Q: The target is a DUF2268 domain-containing protein from Anaerovibrio: MMFTCNIDSFLENELVKIRGYFYKLMANFPNDSFEKMLGERKEWLPLIYMSDEVIVIPKGNGPFDKQLGKSIKKGYSVFIYHEAVKEYCCKFHLENEYESALSMVLAHEYFHSIHRIWDEKAYLQDASPRKGISMERKHQLTESLADYFAFSWLSSHEGSDYMAVAKHRKGLWKEYAPANWPYSSALVFVNSPEIFFEILRLLKSNPAMAYRKLSS

The starting binder is a nanobody: QVQLVESGGGLVQPGGSLRLSCAASGFTFEIYYMTWVRQAPGKGPEWIATIDDVSDTYYADSTKGRFTISRDNAKNTLYLQMTSLKPEDTALYYCARQDFGSGGEGPYGYRGPGTQVTVSS

A model of the two together, with the target as the first chain:
């Protein structure tokens, strides 16, 4: 029987905590556009769908060949491909950290949903090339921002399970950086967190400059 | 297994029209961005048009006003209606699945084998 899109009680609780962490993080770095969005939508949460699908990713430059999650425009919803997350945990010996891995994927997709709401035109323009900014580079920016947010969320916990997944993810960024894995650009933010917030300030008004900050 | 199979290409005269189809299977078609890309001999791939999961559309400048992208989610099919065709439109046309997410494929990750469009007198 195919699993229909439902919300897991664990993930519903995690999502509330992730939202709280997002607002705490953003409150430390003034940004008029985000502050306005927070005031208008501070209680908003995406719908979560647990999907039984296993979506194979074409030959690429990353460590895993299946999609773990997805944010869509319709309803600003998120999908968690929980069977792929199980395979991921099996491959990387994280079987005992499965719920923390789910939380990682959820935090990543939550950030995409917020980014999509806040800067819909820039996010939609990811589907088309622009002069000086390739589709690949735009993908790199959006994914590395979301992956860093998820890492930061995991790293904010005192428990060993969340930190184990955070350390694992950072290790993959380091390992796959030479292959130009888009998510590895999150290392820029680990080394210099101020760049993450600077880019967020620039995303809407000057995407080309935001992109240059990631590359430097 | 993800499959994308294009059809509807052929030989047309300049000024003519052609409708391409892309049959999709092996994934939840309606939640993905779908894209047409073309590749002329000796050139790199050229983005033509994208349609998102709520059917908003985006077009390359070279084909804007002449080409129309659409989708039928009930039939898992993507379309490209081409009009006012020029010899410069001669290329192999691919559909591609796009998505962005944790571990997702980047732009042009999955492509079909393509269908040939030749515009010649």
């Amino acid at each position: 029987m195919m699993f229909t899109c439902n919300i897991d009680s664990f993930l519903e609780n995690e999502l509330v905590k992730i939202r709280g962490y997002f607002y705490k993080l953003m409150a430390n770095f003034p940004n008029d556009s985000f502050e306005k969005m927070l005031g208008e939508r501070k209680e908003w949460l995406p719908l979560i769908y647990m999907s039984d699908e296993v979506i194979v990713i074409p030959k690429g430059n990353g460590p895993f060949d299946k999609q773990l999650g997805k944010s869509i425009k319709k309803g600003y919803s998120v999908f968690i491909y929980h069977e792929a997350v199980k395979e991921y945990c099996c491959k990387f010996h994280l079987e005992n950290e499965y719920e923390s891995a789910l939380s990682m994927v959820l935090a990543h997709e939550y950030f995409h949903s917020i980014h999509r709401i806040w800067d819909e035109k820039a996010y939609l323009q990811d589907a088309s090339p622009r002069k000086g900014i390739s589709m690949e580079r735009k993908h790199q920016l959006t994914e590395s921002l979301a992956d860093y947010f998820a890492f930061s969320w995991l790293s904010s916990h005192e428990g060993s399970d969340y930190m184990a997944v955070a350390k694992h993810r950072k290790g993959l960024w380091k390992e796959y950086a030479p292959a130009n894995w888009p998510y590895s650009s999150a290392l820029v933010f680990v080394n210099s967190p101020e760049i993450f917030f600077e880019i967020l300030r620039l995303l809407k008004s000057n995407p080309a400059m935001a992109y240059r900050k990631l590359s430097s | 297994q993800v499959q994308l199979v294009e059809s509807g290409g052929g030989l047309v005269q300049p000024g003519g029209s052609l409708r391409l189809s892309c049959a999709a299977s092996g994934f939840t078609f309606e939640i993905y961005y779908m894209t047409w890309v073309r590749q002329a001999p000796g050139k790199g791939p050229e983005w033509i048009a994208t349609i998102d999961d709520v059917s908003d559309t985006y077009y390359a400048d070279s084909t804007k006003g002449r080409f129309t992208i659409s989708r039928d989610n009930a039939k898992n099919t993507l379309y490209l209606q081409m009009t006012s065709l020029k010899p410069e439109d001669t290329a192999l046309y691919y559909c591609a699945r796009q998505d962005f997410g944790s571990g997702g494929e980047g732009p042009y990750g999955y492509r079909g084998p393509g269908t040939q469009v030749t515009v010649s007198s």

Where does it sit?

A: With each chain numbered sequentially, its CDR3 loop reaches target helix residues His108, Glu109, His139, Glu143 and Tyr183. CDR1 covers target Lys70, and an aspartate-rich CDR2 meets target Lys73 and Lys74. All structures and binding effects here are computed and would need experimental confirmation.

Q: Does changing binder Gly104 to Ala and Gly106 to Lys disrupt association?

A: No, predicted association improves, and both changes carry forward. Ala104 keeps the backbone hydrogen bond to target Tyr183 and adds one to His139, while Lys106 only grazes the target. Between them, binder Glu105 gains contacts with target Asn61, Gly62 and Trp181. Replacing flexible glycines may steady the loop, though neither change is isolated.

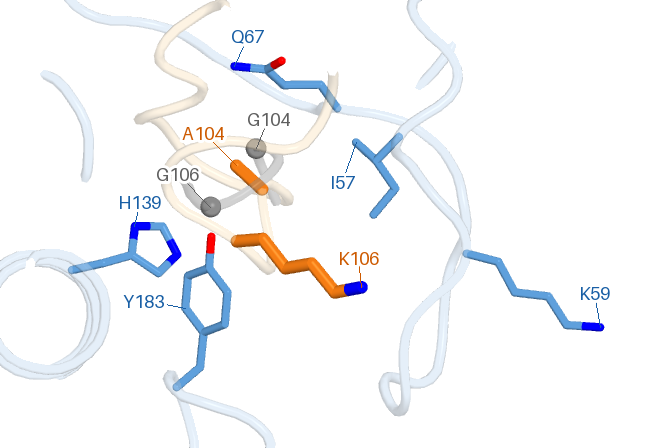
Gly104 to Ala and Gly106 to Lys near target Lys59, His139 and Tyr183, with old side chains gray, new ones orange and target residues blue. In every panel, a dashed line is a polar contact in that particular model; the text follows the consensus of the predictions, so the two can differ.

Q: True or false: Asp53 to Val with Tyr58 to Asp would outperform the best design so far.

A: False, it is predicted to underperform badly. Asp53 hydrogen-bonds to the backbone of target Lys73 and Lys74, which valine's side chain cannot do, and Tyr58 contacts target Lys73 and Leu124. The mutant cannot be placed reliably, so its contacts are unknown.

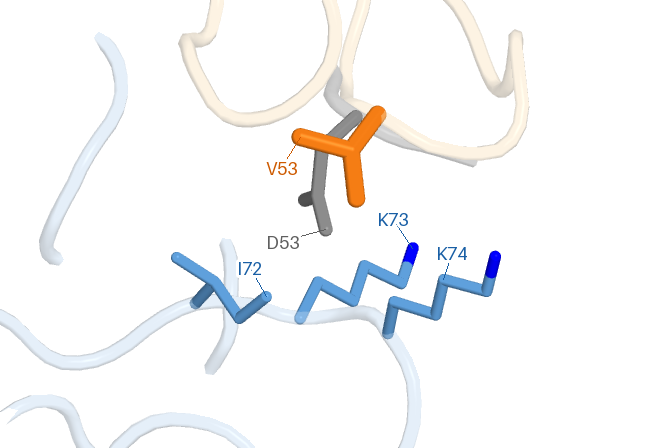
Asp53 to Val, overlaid on the earlier pose, beside target Lys73 and Lys74.

Q: Does Lys106 to Gln with Pro107 to Asn raise, lower or preserve binding?

A: It sharply lowers predicted binding, leaving no dependable pose. Lys106 makes little contact, but Pro107 rests against target Met135, Glu136 and His139, so losing its rigid ring is a plausible cause.

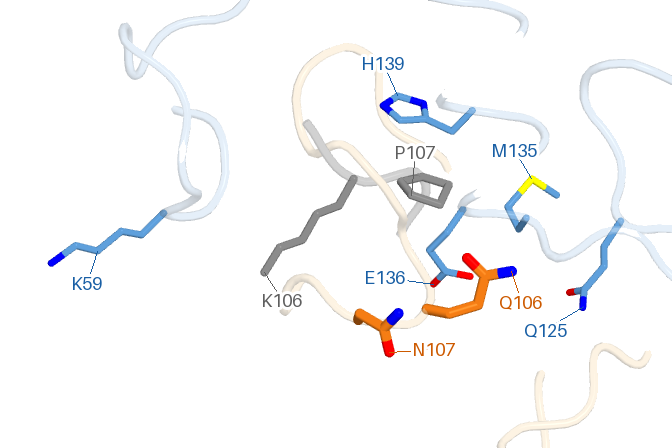
Lys106 to Gln and Pro107 to Asn, overlaid on the earlier pose, near target Lys59, Met135 and His139.

Q: How does Asp53 to Gly with Gly101 to Tyr fare?

A: Far worse in the prediction, with its placement uncertain. Asp53's hydrogen-bonding side chain is gone, and tyrosine may crowd the spot where Gly101's backbone bonds to target Glu143 and Tyr183.

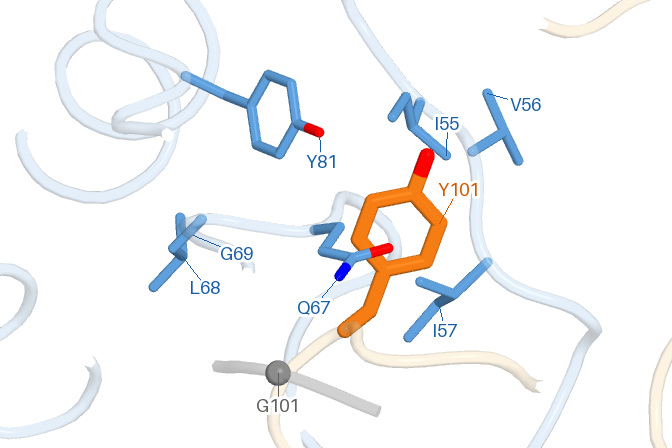
Gly101 to Tyr, overlaid on the earlier pose, near target Gln67, Leu68 and Tyr81.

Q: After Tyr32 to Leu, how well does the nanobody bind?

A: Much less well, according to the prediction. Both side chains lie against target Lys70, and binder Tyr110 even gains contact with target Val56, so the contacts don't explain the drop.

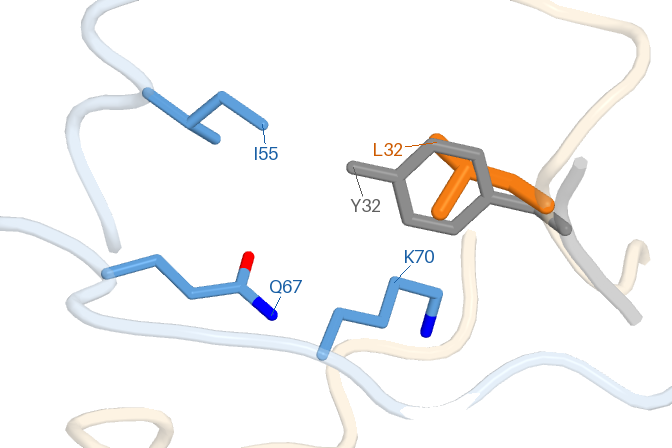
Tyr32 to Leu beside target Gln67 and Lys70.

Q: Does Tyr58 to Ala with Phe100 to Thr disrupt association?

A: No, modelled association improves, and both changes are kept. Ala58 gives up tyrosine's contacts with target Lys73 and Leu124, Thr100 retains the backbone hydrogen bond to target Gln67, and binder Glu105 gains one to target Trp181. Neither ring seems essential, but the credit cannot be divided.

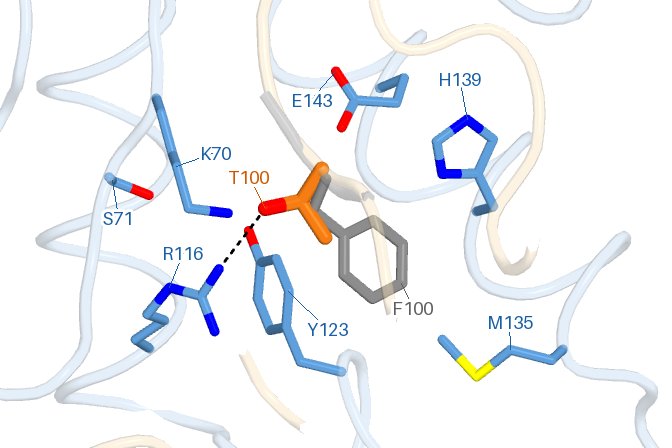
Phe100 to Thr near target Tyr123, Met135 and His139.

Q: True or false: Asp52 to Ile would outperform the best design so far.

A: False, it is expected to fall far short. Isoleucine touches target Lys73 and Leu124 but forfeits the salt bridge to Lys73, and binder Asp53 also loses hold of that lysine. Nonpolar contact apparently cannot replace the charge pairing.

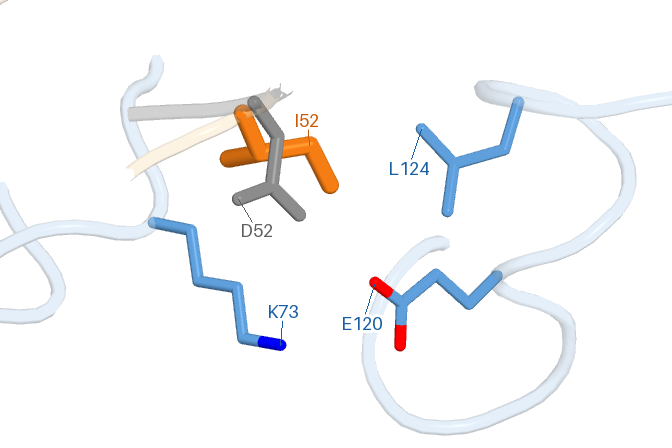
Asp52 to Ile among target Lys73, Glu120 and Leu124.

Q: Does Lys106 to Thr raise, lower or preserve binding?

A: It lowers computed binding. In the best design so far, Lys106 hydrogen-bonds to the backbone of target Lys59. Threonine, probably too short to reach, only brushes target His139, and binder Glu105 loses its backbone bond to that histidine.

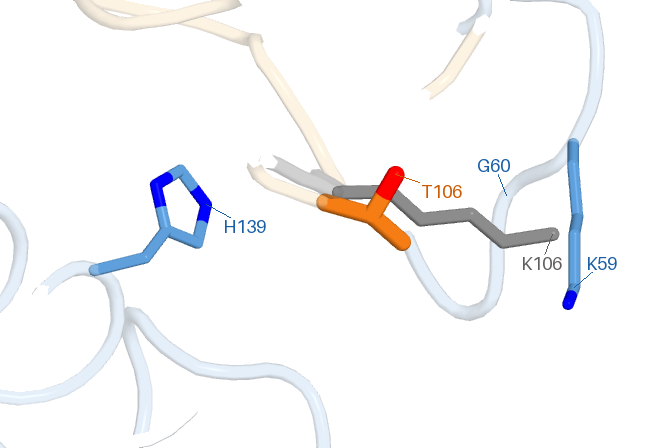
Lys106 to Thr near target Lys59 and His139.

Q: After Asp53 to Glu and Ala104 to Gly, how well does it bind?

A: Predicted binding is much weaker. Both positions keep their hydrogen bonds, but binder Asp52, Ser102 and Glu105 lose packing against target Lys73, His108 and Ile57, respectively. The longer acid, the more flexible glycine or both may unsettle their neighbours.

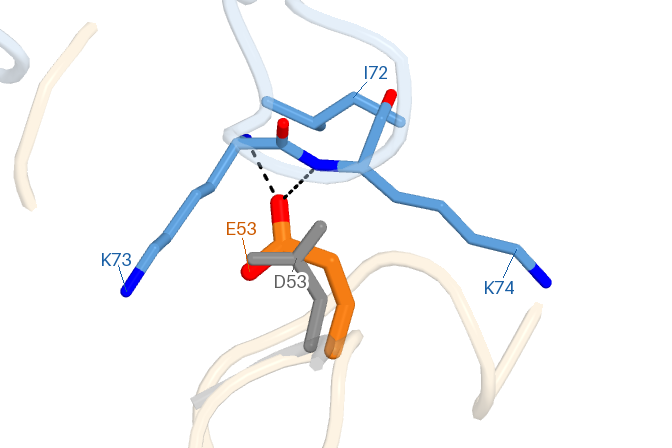
Asp53 to Glu beside target Ile72, Lys73 and Lys74.

Q: Does Asp52 to Gly with Asp53 to Ile disrupt association?

A: Yes, severely in the prediction, and no trustworthy pose emerges. Neither new side chain can supply the salt bridge to target Lys73 or the hydrogen bonds to the target backbone there, which likely explains the loss.

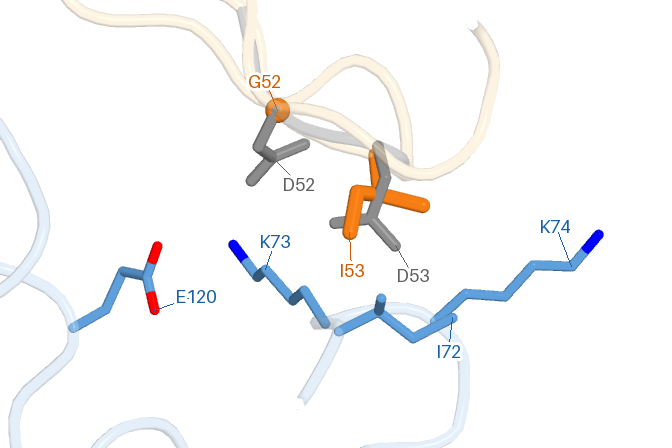
Asp52 to Gly and Asp53 to Ile, overlaid on the earlier pose, near target Lys73 and Lys74.

Q: True or false: Gly101 to His with Gly109 to Leu would outperform the best design so far.

A: False, its computed binding is far poorer. His101 reaches target His112, Tyr123 and Glu143, while Leu109 skims the surface. However, binder Thr100 and Ser102 lose backbone bonds to target Gln67 and Leu68, suggesting that added bulk shifts the loop.

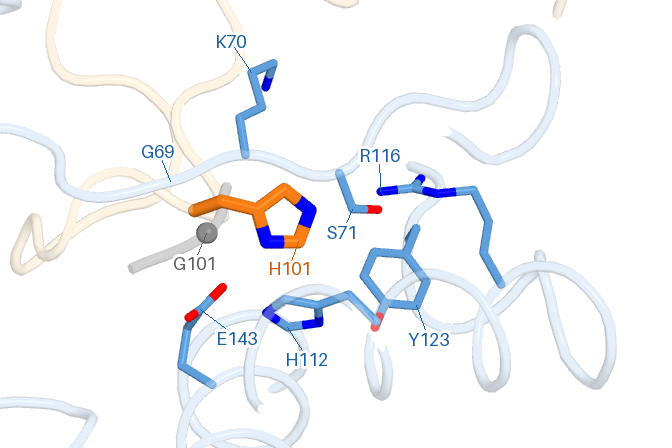
Gly101 to His among target His112, Tyr123 and Glu143.

Q: Does Asp53 to Asn raise, lower or preserve binding?

A: It greatly lowers predicted binding, and the pose is unresolved. Asparagine is close to aspartate in size and can hydrogen-bond, so the negative charge near target Lys73 and Lys74 probably matters.

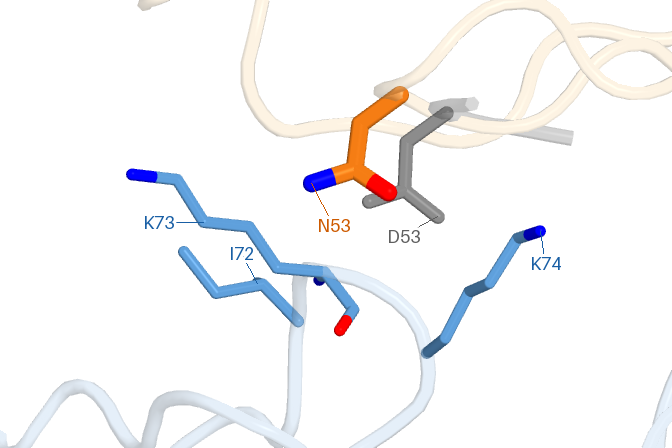
Asp53 to Asn beside target Lys73 and Lys74.

Q: How does Asp53 to Ser fare?

A: Far worse as modelled, again without a reliable placement. Short, neutral serine presumably cannot reproduce aspartate's hold on that lysine-bearing target loop.

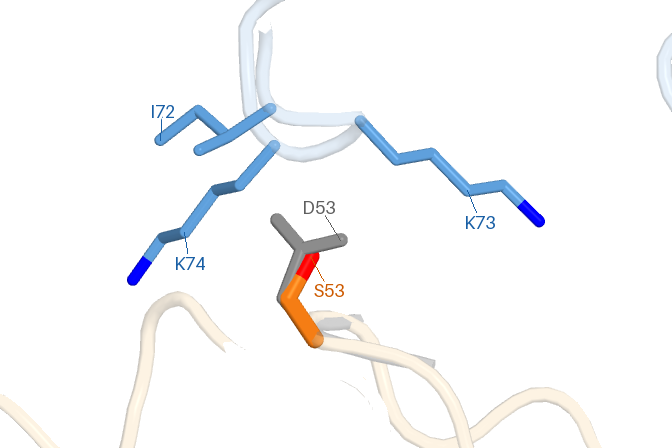
Asp53 to Ser beside target Lys73 and Lys74.

Q: After Asp53 to Tyr and Gly101 to Tyr, how well does it bind?

A: It is expected to bind much less well, and its contacts cannot be assigned. Losing the acid near target Lys73 could suffice, though a ring at binder position 101 may also fit poorly.

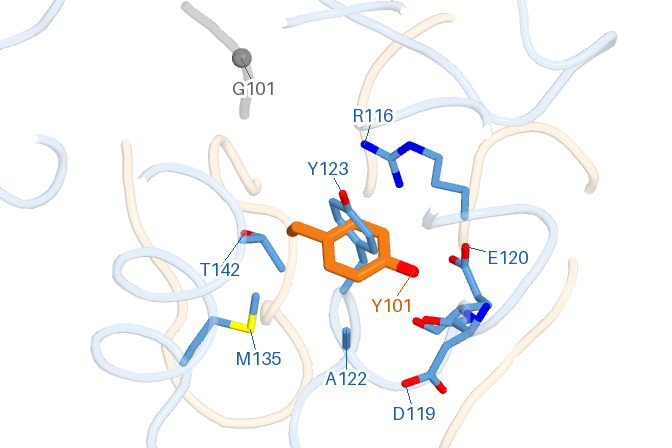
Gly101 to Tyr, overlaid on the earlier pose, near target Arg116, Tyr123 and Met135.

Q: Does Tyr32 to Thr with Gly109 to Leu disrupt association?

A: Yes, predicted association weakens greatly. Leu109 gains packing against target Ile57, but Thr32 scarcely reaches target Lys70, and binder Ile31 loses contact with it. Uncovering that lysine may contribute.

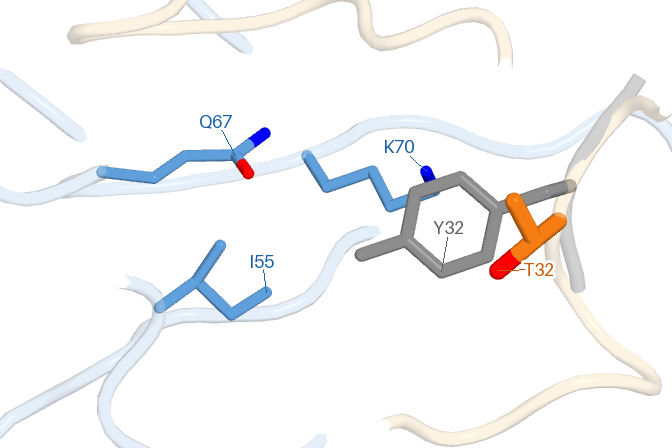
Tyr32 to Thr beside target Gln67 and Lys70.

Q: True or false: Gly103 to Phe with Glu105 to Tyr would outperform the best design so far.

A: False, it is predicted to do far worse. Phe103 trades a backbone bond to target Tyr183 for contact with Leu68 and Arg169. Tyr105 lies along target Ala179 to Pro182, abandoning glutamate's hydrogen bonds to Asn61, Gly62 and Trp181, which may anchor the loop.

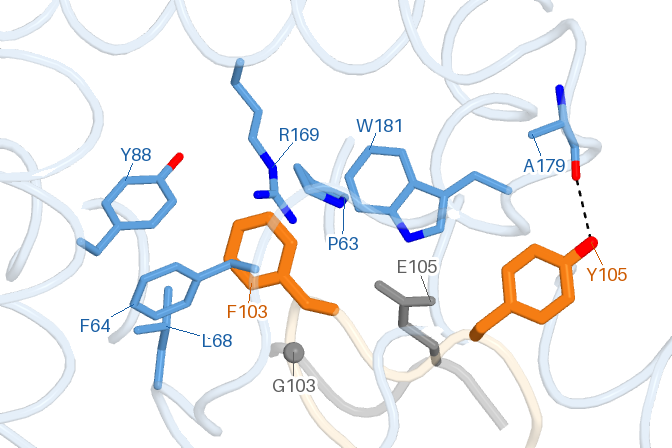
Gly103 to Phe and Glu105 to Tyr near target Leu68, Arg169 and Trp181.

Q: Does Gly103 to Phe alone raise, lower or preserve binding?

A: It raises predicted binding and is kept. In place of glycine's bond to target Tyr183, the ring nestles against target Leu68, Gly69, Val105, His108 and Glu109, apparently filling a pocket. Binder Gly101 also gains a backbone bond to target Ser71. This implicates Glu105 to Tyr in the previous mutant's loss.

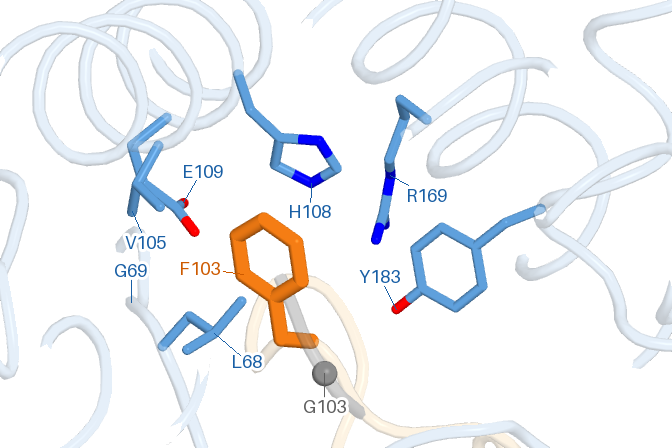
Gly103 to Phe among target Leu68, Val105 and His108.

Q: Which design is best overall?

A: The one combining Tyr58 to Ala, Phe100 to Thr, Gly103 to Phe, Gly104 to Ala and Gly106 to Lys. Its interface is confidently modelled, and it is predicted to bind far better than the start: QVQLVESGGGLVQPGGSLRLSCAASGFTFEIYYMTWVRQAPGKGPEWIATIDDVSDTAYADSTKGRFTISRDNAKNTLYLQMTSLKPEDTALYYCARQDTGSFAEKPYGYRGPGTQVTVSS

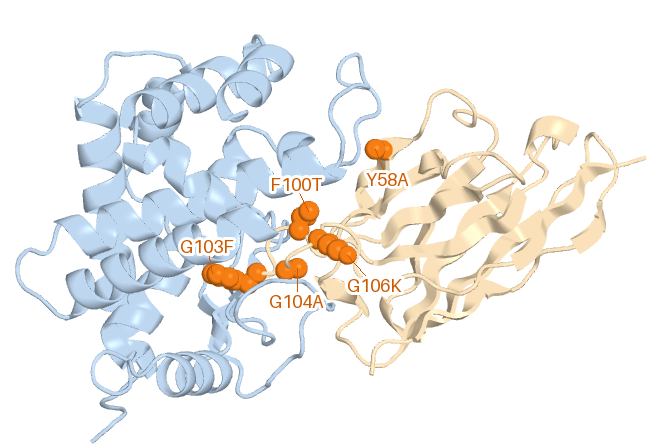
The final complex, target pale blue and binder pale orange, with changed side chains as orange spheres.

Q: What does this target want from a binder?

A: The predictions favor aspartates at binder positions 52 and 53, facing target Lys73 and Lys74, and tyrosine at 32, over target Lys70. In CDR3 they favor phenylalanine at 103 for packing, glutamate at 105 for hydrogen bonds and a long lysine at 106. Ala58, Thr100 and Ala104 are supported only by paired changes, as is keeping Gly101, Pro107 and Gly109. The predictions argue against neutralizing either aspartate, shrinking Tyr32 or making Glu105 aromatic and, less certainly, against bulk at 101 or 109.